# Minibinder variants against TsaE

The target is the tRNA threonylcarbamoyladenosine biosynthesis protein TsaE from Mycoplasmatota.

Target sequence: MNLKHIAKNYHFCQQIISKTCFDLEIIFNLIISKKIQFIYLVGPYGSGKTDFTKKFARKIGIKDKIISPSFNFMFAYENLVHIDLDNFSSKLDEFQDYFDQNFVVIEWANKLEEFSQNSILINFEIITPNSRKIKFCWN

Starting binder sequence: NEEVIELIEFALELFERALKKLKEETPPDTVFDTSVKASFDDEGIYTVTFRAVDDDGDFVEVTSLFRYNAN

Predicted complex (target, then binder):
Amino acid sequence: MNLKHIAKNYHFCQQIISKTCFDLEIIFNLIISKKIQFIYLVGPYGSGKTDFTKKFARKIGIKDKIISPSFNFMFAYENLVHIDLDNFSSKLDEFQDYFDQNFVVIEWANKLEEFSQNSILINFEIITPNSRKIKFCWN
Amino acid sequence: NEEVIELIEFALELFERALKKLKEETPPDTVFDTSVKASFDDEGIYTVTFRAVDDDGDFVEVTSLFRYNAN
Repeated sequence: MNLKHIAKNYHFCQQIISKTCFDLEIIFNLIISKKIQFIYLVGPYGSGKTDFTKKFARKIGIKDKIISPSFNFMFAYENLVHIDLDNFSSKLDEFQDYFDQNFVVIEWANKLEEFSQNSILINFEIITPNSRKIKFCWN
Repeated sequence: NEEVIELIEFALELFERALKKLKEETPPDTVFDTSVKASFDDEGIYTVTFRAVDDDGDFVEVTSLFRYNAN
């Protein structure tokens, strides 16, 4: 997914490419300060989606062990709903009550047919074994 | 336009943080070649790219993207 395609759905985009890991704190602060409810994570296995979710959960005060829902579809925590669409269809309408005022992190969000306007899309790419590209777009 | 300025300042902060981490992993006397590039395409998308690269080819690059609109 290229940056120009992502920009058609969002007002703002940033992209970072780095050989080293980098500090996600600035992205977390963006999400919290803008009160972005839906966090869409896209990228291959091992690209950092679940690591992102673990760190975000810690940032917002969740102390529970965070694991990918995988075959369980969804885990709900205080102030966070964590969804993994890898093994499921993309219809979320029946789960609206779980979303309420919680942050909603959705892994494999590329399977969604529609994106919320109150969302951030984060795309993780593996460029080389030693370098990553992260694109994030919001409104 | 303040939204554009804020977006570029966000990108610069992200770039500086990533460059700091890269420098921590490199010898302290390593020289980085830094640059800023701007472009505008036919679809009305303006980009600004901050890049730093060392002599071994290790790098960090941050691109800010926004659609230029007449206000």

All structures and outcomes here are computational predictions, and none has been confirmed by experiment.

(1) The L14M change seems to do nothing to predicted binding. In the binder's first helix, leucine rests against target I26 and F136. Methionine keeps both contacts and also reaches target I16, so this hydrophobic patch appears to accept either side chain. The starting design remains the incumbent.

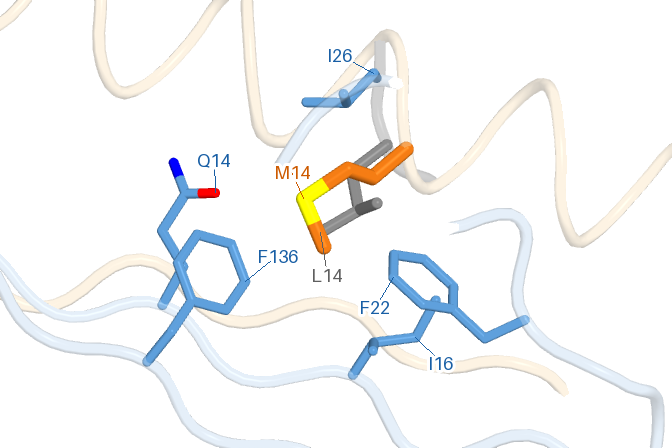
L14M near target I16, I26 and F136, with the old side chain gray, the new one orange and target residues blue. These views use one predicted model apiece and draw its polar contacts as dashes; the text goes by what most predictions agree on, which may be fewer bonds.

(2) With A18W and V62E together, predicted affinity falls far below the incumbent's. Binder A18, in the first helix, only grazes target I16 and T20, while binder V62, in the third strand, lies against I16. The candidate cannot be placed reliably on the target. Crowding by tryptophan or a charge beside isoleucine could be responsible, but the two effects are not separated, and both mutations are dropped.

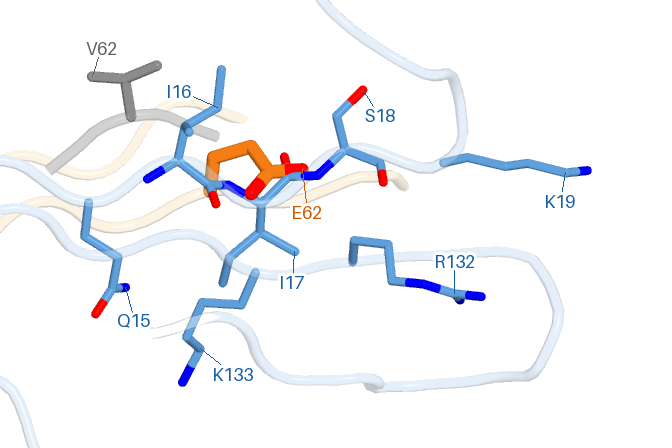
V62E laid onto the earlier design's pose, near target Q15, I16 and I17.

(3) The model estimates that I45R leaves binding unchanged. Isoleucine at this second-strand position has no consistent target contact, and arginine only brushes target K8. A salt bridge appears between binder E43 and that lysine without evident benefit, and the incumbent stays.

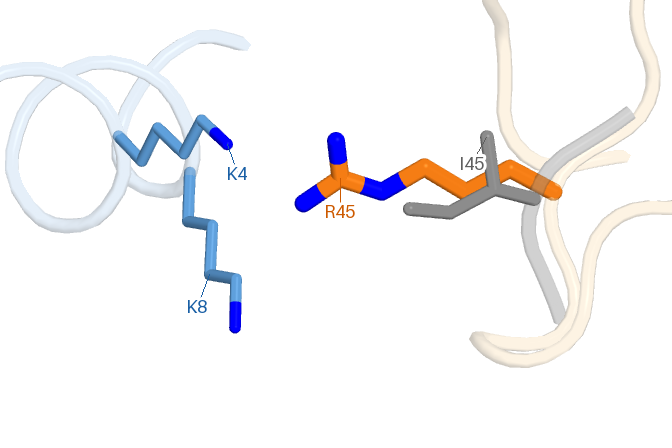
I45R with target K4 and K8.

(4) When L65E is introduced into the incumbent, predicted binding holds steady. This third-strand residue keeps its backbone hydrogen bond with target C13 but exchanges packing against C13 for a salt bridge with target K135. The two interactions may be of similar value. The candidate is not adopted.

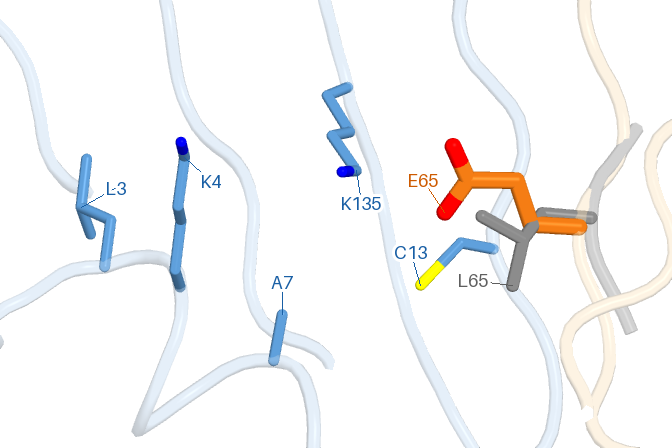
L65E with target C13 and K135.

(5) The V60Q change seems to hurt predicted binding. Valine in the third strand contacts target I16, whereas the glutamine candidate yields no dependable binding geometry. A longer, polar side chain plausibly suits this hydrophobic contact less well, and valine also favors strand conformations. V60 is kept.

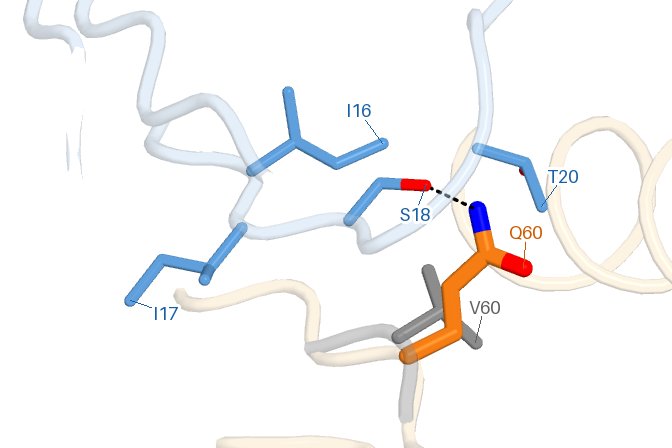
V60Q with target I16, I17, S18 and T20.

(6) With L7S, predicted affinity rises far above the incumbent's. Leucine in the first helix lies against target F12, Q14 and W138; serine retains the F12 contact and a backbone hydrogen bond to Q14. Binder F10 now reaches target W138, binder F66 meets target H11, and binder E6 forms a salt bridge with target K34. The smaller residue may let its neighbors settle closer to the target. This candidate becomes the incumbent.

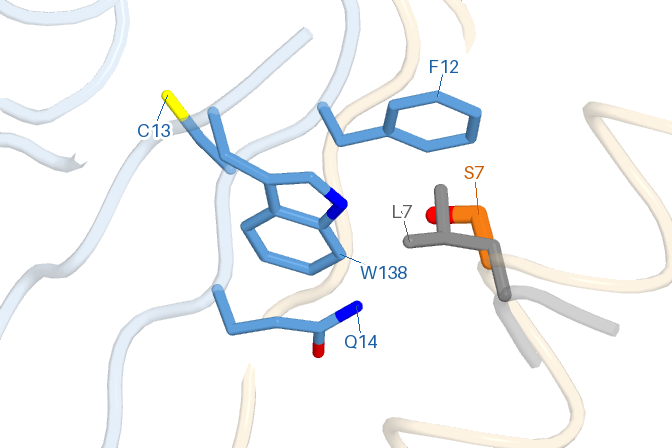
L7S with target F12, Q14 and W138.

(7) The model estimates that F10L diminishes binding. Phenylalanine in the first helix spans target Q14, I26, L30, F136 and W138, while leucine misses L30 and F136. Binder S7 gains a hydrogen bond to target Q14, but binder S64, F66 and A70 lose contacts with target Q14, H11 and Y10, respectively. These wider losses may matter as much as the reduced hydrophobic coverage. The incumbent stays.

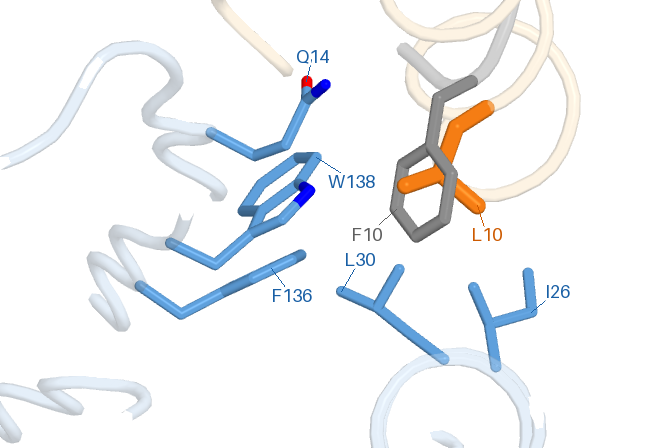
F10L with target I26, L30, F136 and W138.

(8) When N71Y is introduced, modelled binding holds steady. Asparagine at the binder's C-terminus lightly touches target K8 and N9. Tyrosine makes a backbone hydrogen bond with K8, an interaction that needs no aromatic ring, while binder R17 loses its salt bridge with target D23. The mutation is not carried forward.

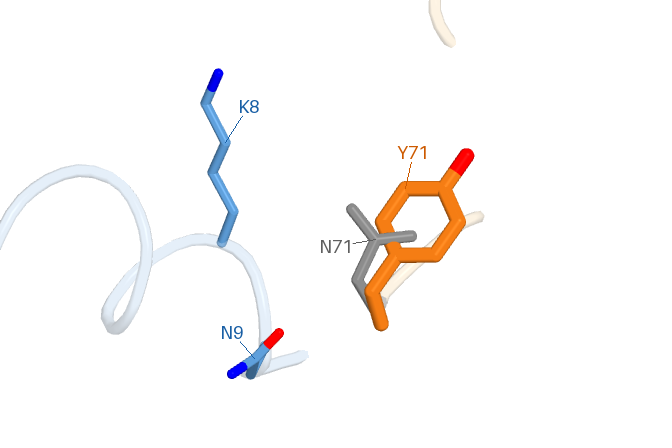
N71Y with target K8 and N9.

(9) The R67N change seems to help predicted binding. Arginine in the third strand hydrogen-bonds to the backbone of target K4 and A7 and lies against target K8 and H11. Asparagine keeps only the A7 bond and the existing backbone pairing with H11, and binder D58 loses packing against target K19. The contacts do not explain the gain, although removing a positive charge near two target lysines could contribute. This candidate becomes the incumbent.

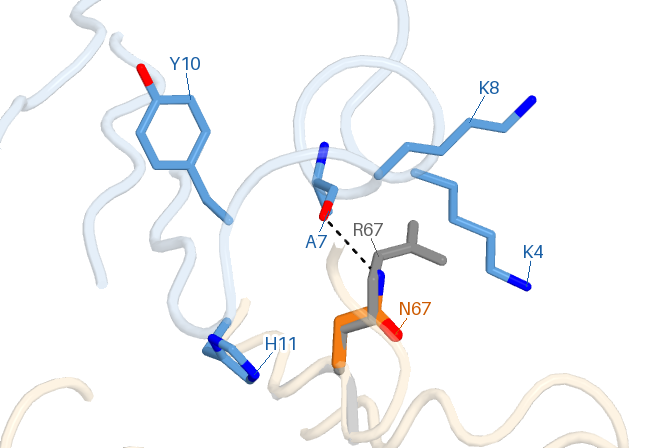
R67N with target K4, A7, K8 and H11.

(10) With F10L, now alongside N67, predicted affinity matches the incumbent's. Leucine again gives up target L30 and F136, and binder N71 loses a backbone bond with target K8. However, binder S7, R17 and D58 gain contacts with target Q14, I26 and K19, respectively. The cost of losing the ring thus appears to depend on the rest of the interface. F10 is retained.

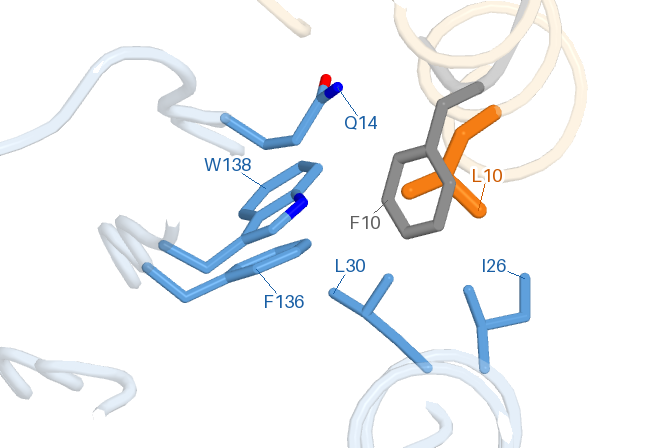
F10L with target Q14, I26, L30, F136 and W138.

(11) The model estimates that K21S with A70Q diminishes binding. In the first helix, serine keeps lysine's marginal contacts with target T20 and C21 but not the one with D23. In the terminal loop, glutamine adds target N9 to alanine's contacts with Y10 and H11. Binder N67 gains packing against target H11, while binder N71 loses its backbone bond with target K8. Either lost attraction to D23 or a shifted terminus could account for the decline, and the pair is discarded.

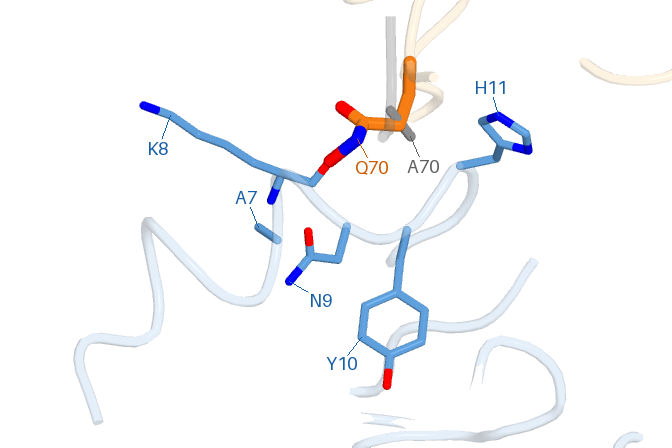
A70Q with target N9, Y10 and H11.

(12) When K21V and F59W are introduced, predicted binding declines. Tryptophan in the third strand contacts target I17 just as phenylalanine does, while valine loses lysine's slight contact with target D23. This candidate and the previous one both remove a positive charge near that aspartate, which suggests a role for binder K21, although neither isolates it. The incumbent stays.

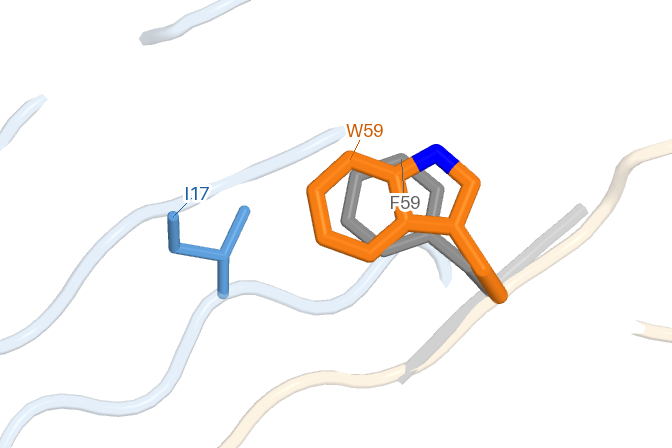
F59W with target I17.

(13) The combination of L14V and T63L seems to hurt predicted binding. In the first helix, valine keeps target I16 and F22 but trades F136 for I26. In the third strand, leucine preserves the backbone bond with target Q15 and adds a contact with target L3; binder D58 also regains packing against target K19. Valine's shorter reach and lower helix propensity are possible causes, but T63L may contribute too. Neither is kept.

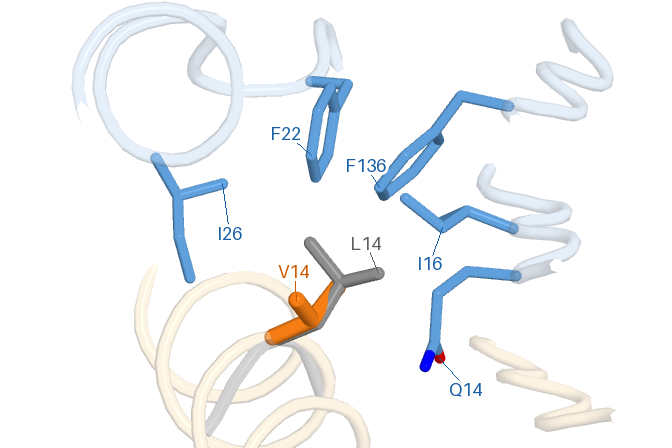
L14V with target I16, F22, I26 and F136.

(14) With T63K, predicted affinity stays at the incumbent's level. Lysine maintains the backbone bond with target Q15 and also lies against that residue. Elsewhere, gains such as a hydrogen bond from binder S7 to target Q14 accompany losses such as the salt bridge from binder D41 to target K4. The position seems to act mainly through its backbone, and T63 remains.

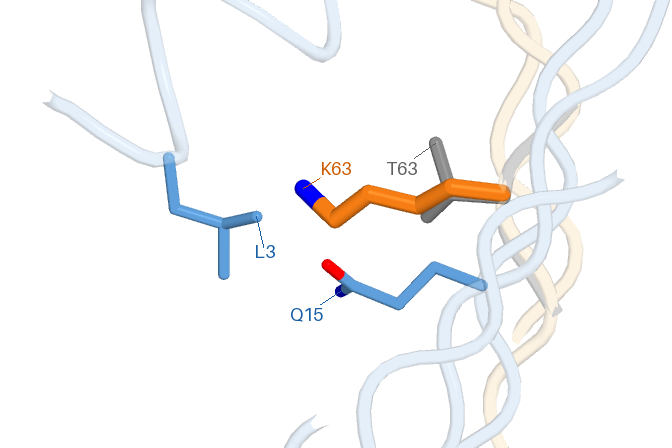
T63K with target L3 and Q15.

(15) The model estimates that I45V with N71G does not change binding. Valine loses the contact that binder I45 makes with target K4 in this incumbent, and glycine only skims target K8, where asparagine forms a backbone bond. These peripheral contacts appear dispensable, or are offset as binder S7 and L14 gain contacts with target Q14. The incumbent stays.

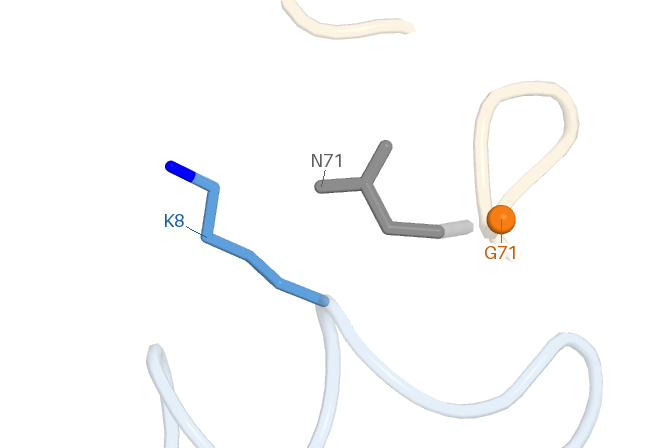
N71G with target K8.

(16) When L65E and F66Y are introduced into the third strand, predicted binding improves. Glutamate keeps the backbone bond with target C13 and replaces packing against target L3, K4, A7 and C13 with a salt bridge to K135. Tyrosine contacts target H11 and F12, as phenylalanine does. Among other shifts, binder E43 pairs with target K8, while binder E6 and D41 lose salt bridges. L65E alone is neutral in the starting design, but that background differs, so neither mutation can take sole credit. Both enter the incumbent.

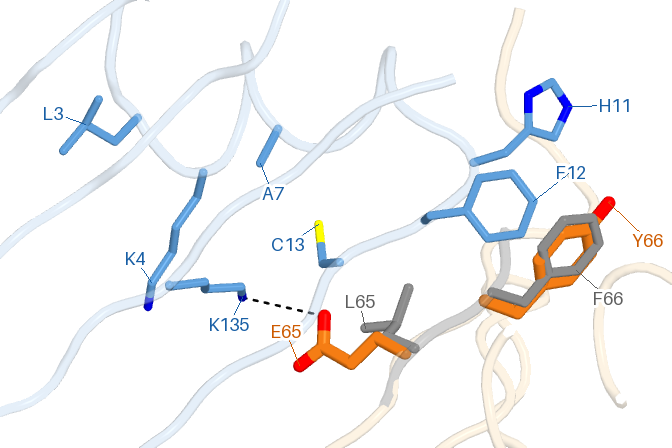
L65E and F66Y with target H11, F12, C13 and K135.

(17) The E65Y change seems to make no difference to predicted binding. Tyrosine retains the backbone bond with target C13 and lies against C13 and K135 in place of the salt bridge, while binder E6 pairs again with target K34. A negative charge therefore appears optional at this position. The incumbent is unchanged.

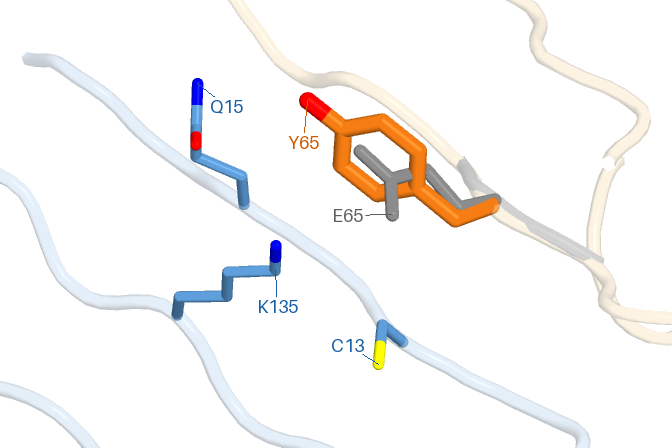
E65Y with target C13, Q15 and K135.

The best design overall is candidate 16, which carries L7S, L65E, F66Y and R67N. Its interface is modelled with confidence, and its predicted binding is far better than that of the starting design.

Final binder sequence: NEEVIESIEFALELFERALKKLKEETPPDTVFDTSVKASFDDEGIYTVTFRAVDDDGDFVEVTSEYNYNAN

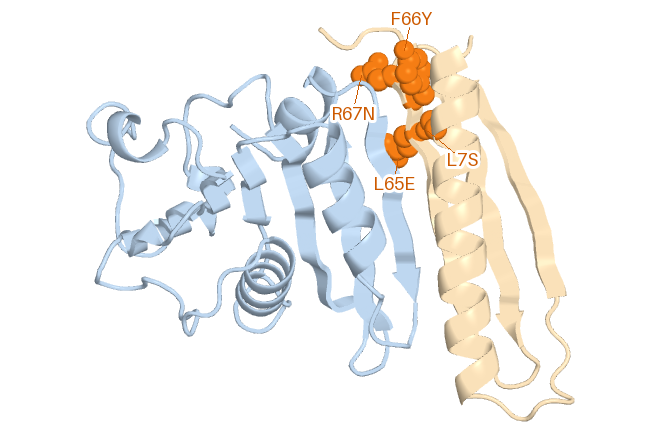
The final complex, with the target pale blue, the binder pale orange and side chains that differ from the start as orange spheres.

The predictions favor a binder that pairs a strand with the target's, using backbone hydrogen bonds from binder positions 61, 63, 65 and 67 to target I17, Q15, C13 and H11. Along this strand, they favor keeping compact hydrophobic residues at 60 and 62 near target I16, and asparagine over arginine at 67. Position 63 tolerates lysine, and 65 accepts leucine, glutamate or tyrosine. The best design combines E65 with an aromatic Y66 against target H11 and F12.

On the binder's helix, the clearest preference is for a small serine over leucine at 7. Positions 10 and 14 cover the hydrophobic patch around target I26 and F136, with phenylalanine the safer choice at 10 and leucine or methionine suitable at 14. The predictions argue against glutamine at 60. Less certainly, because the evidence comes from paired mutations, they also discourage bulk at 18, a negative charge at 62, valine at 14 and loss of the lysine at 21.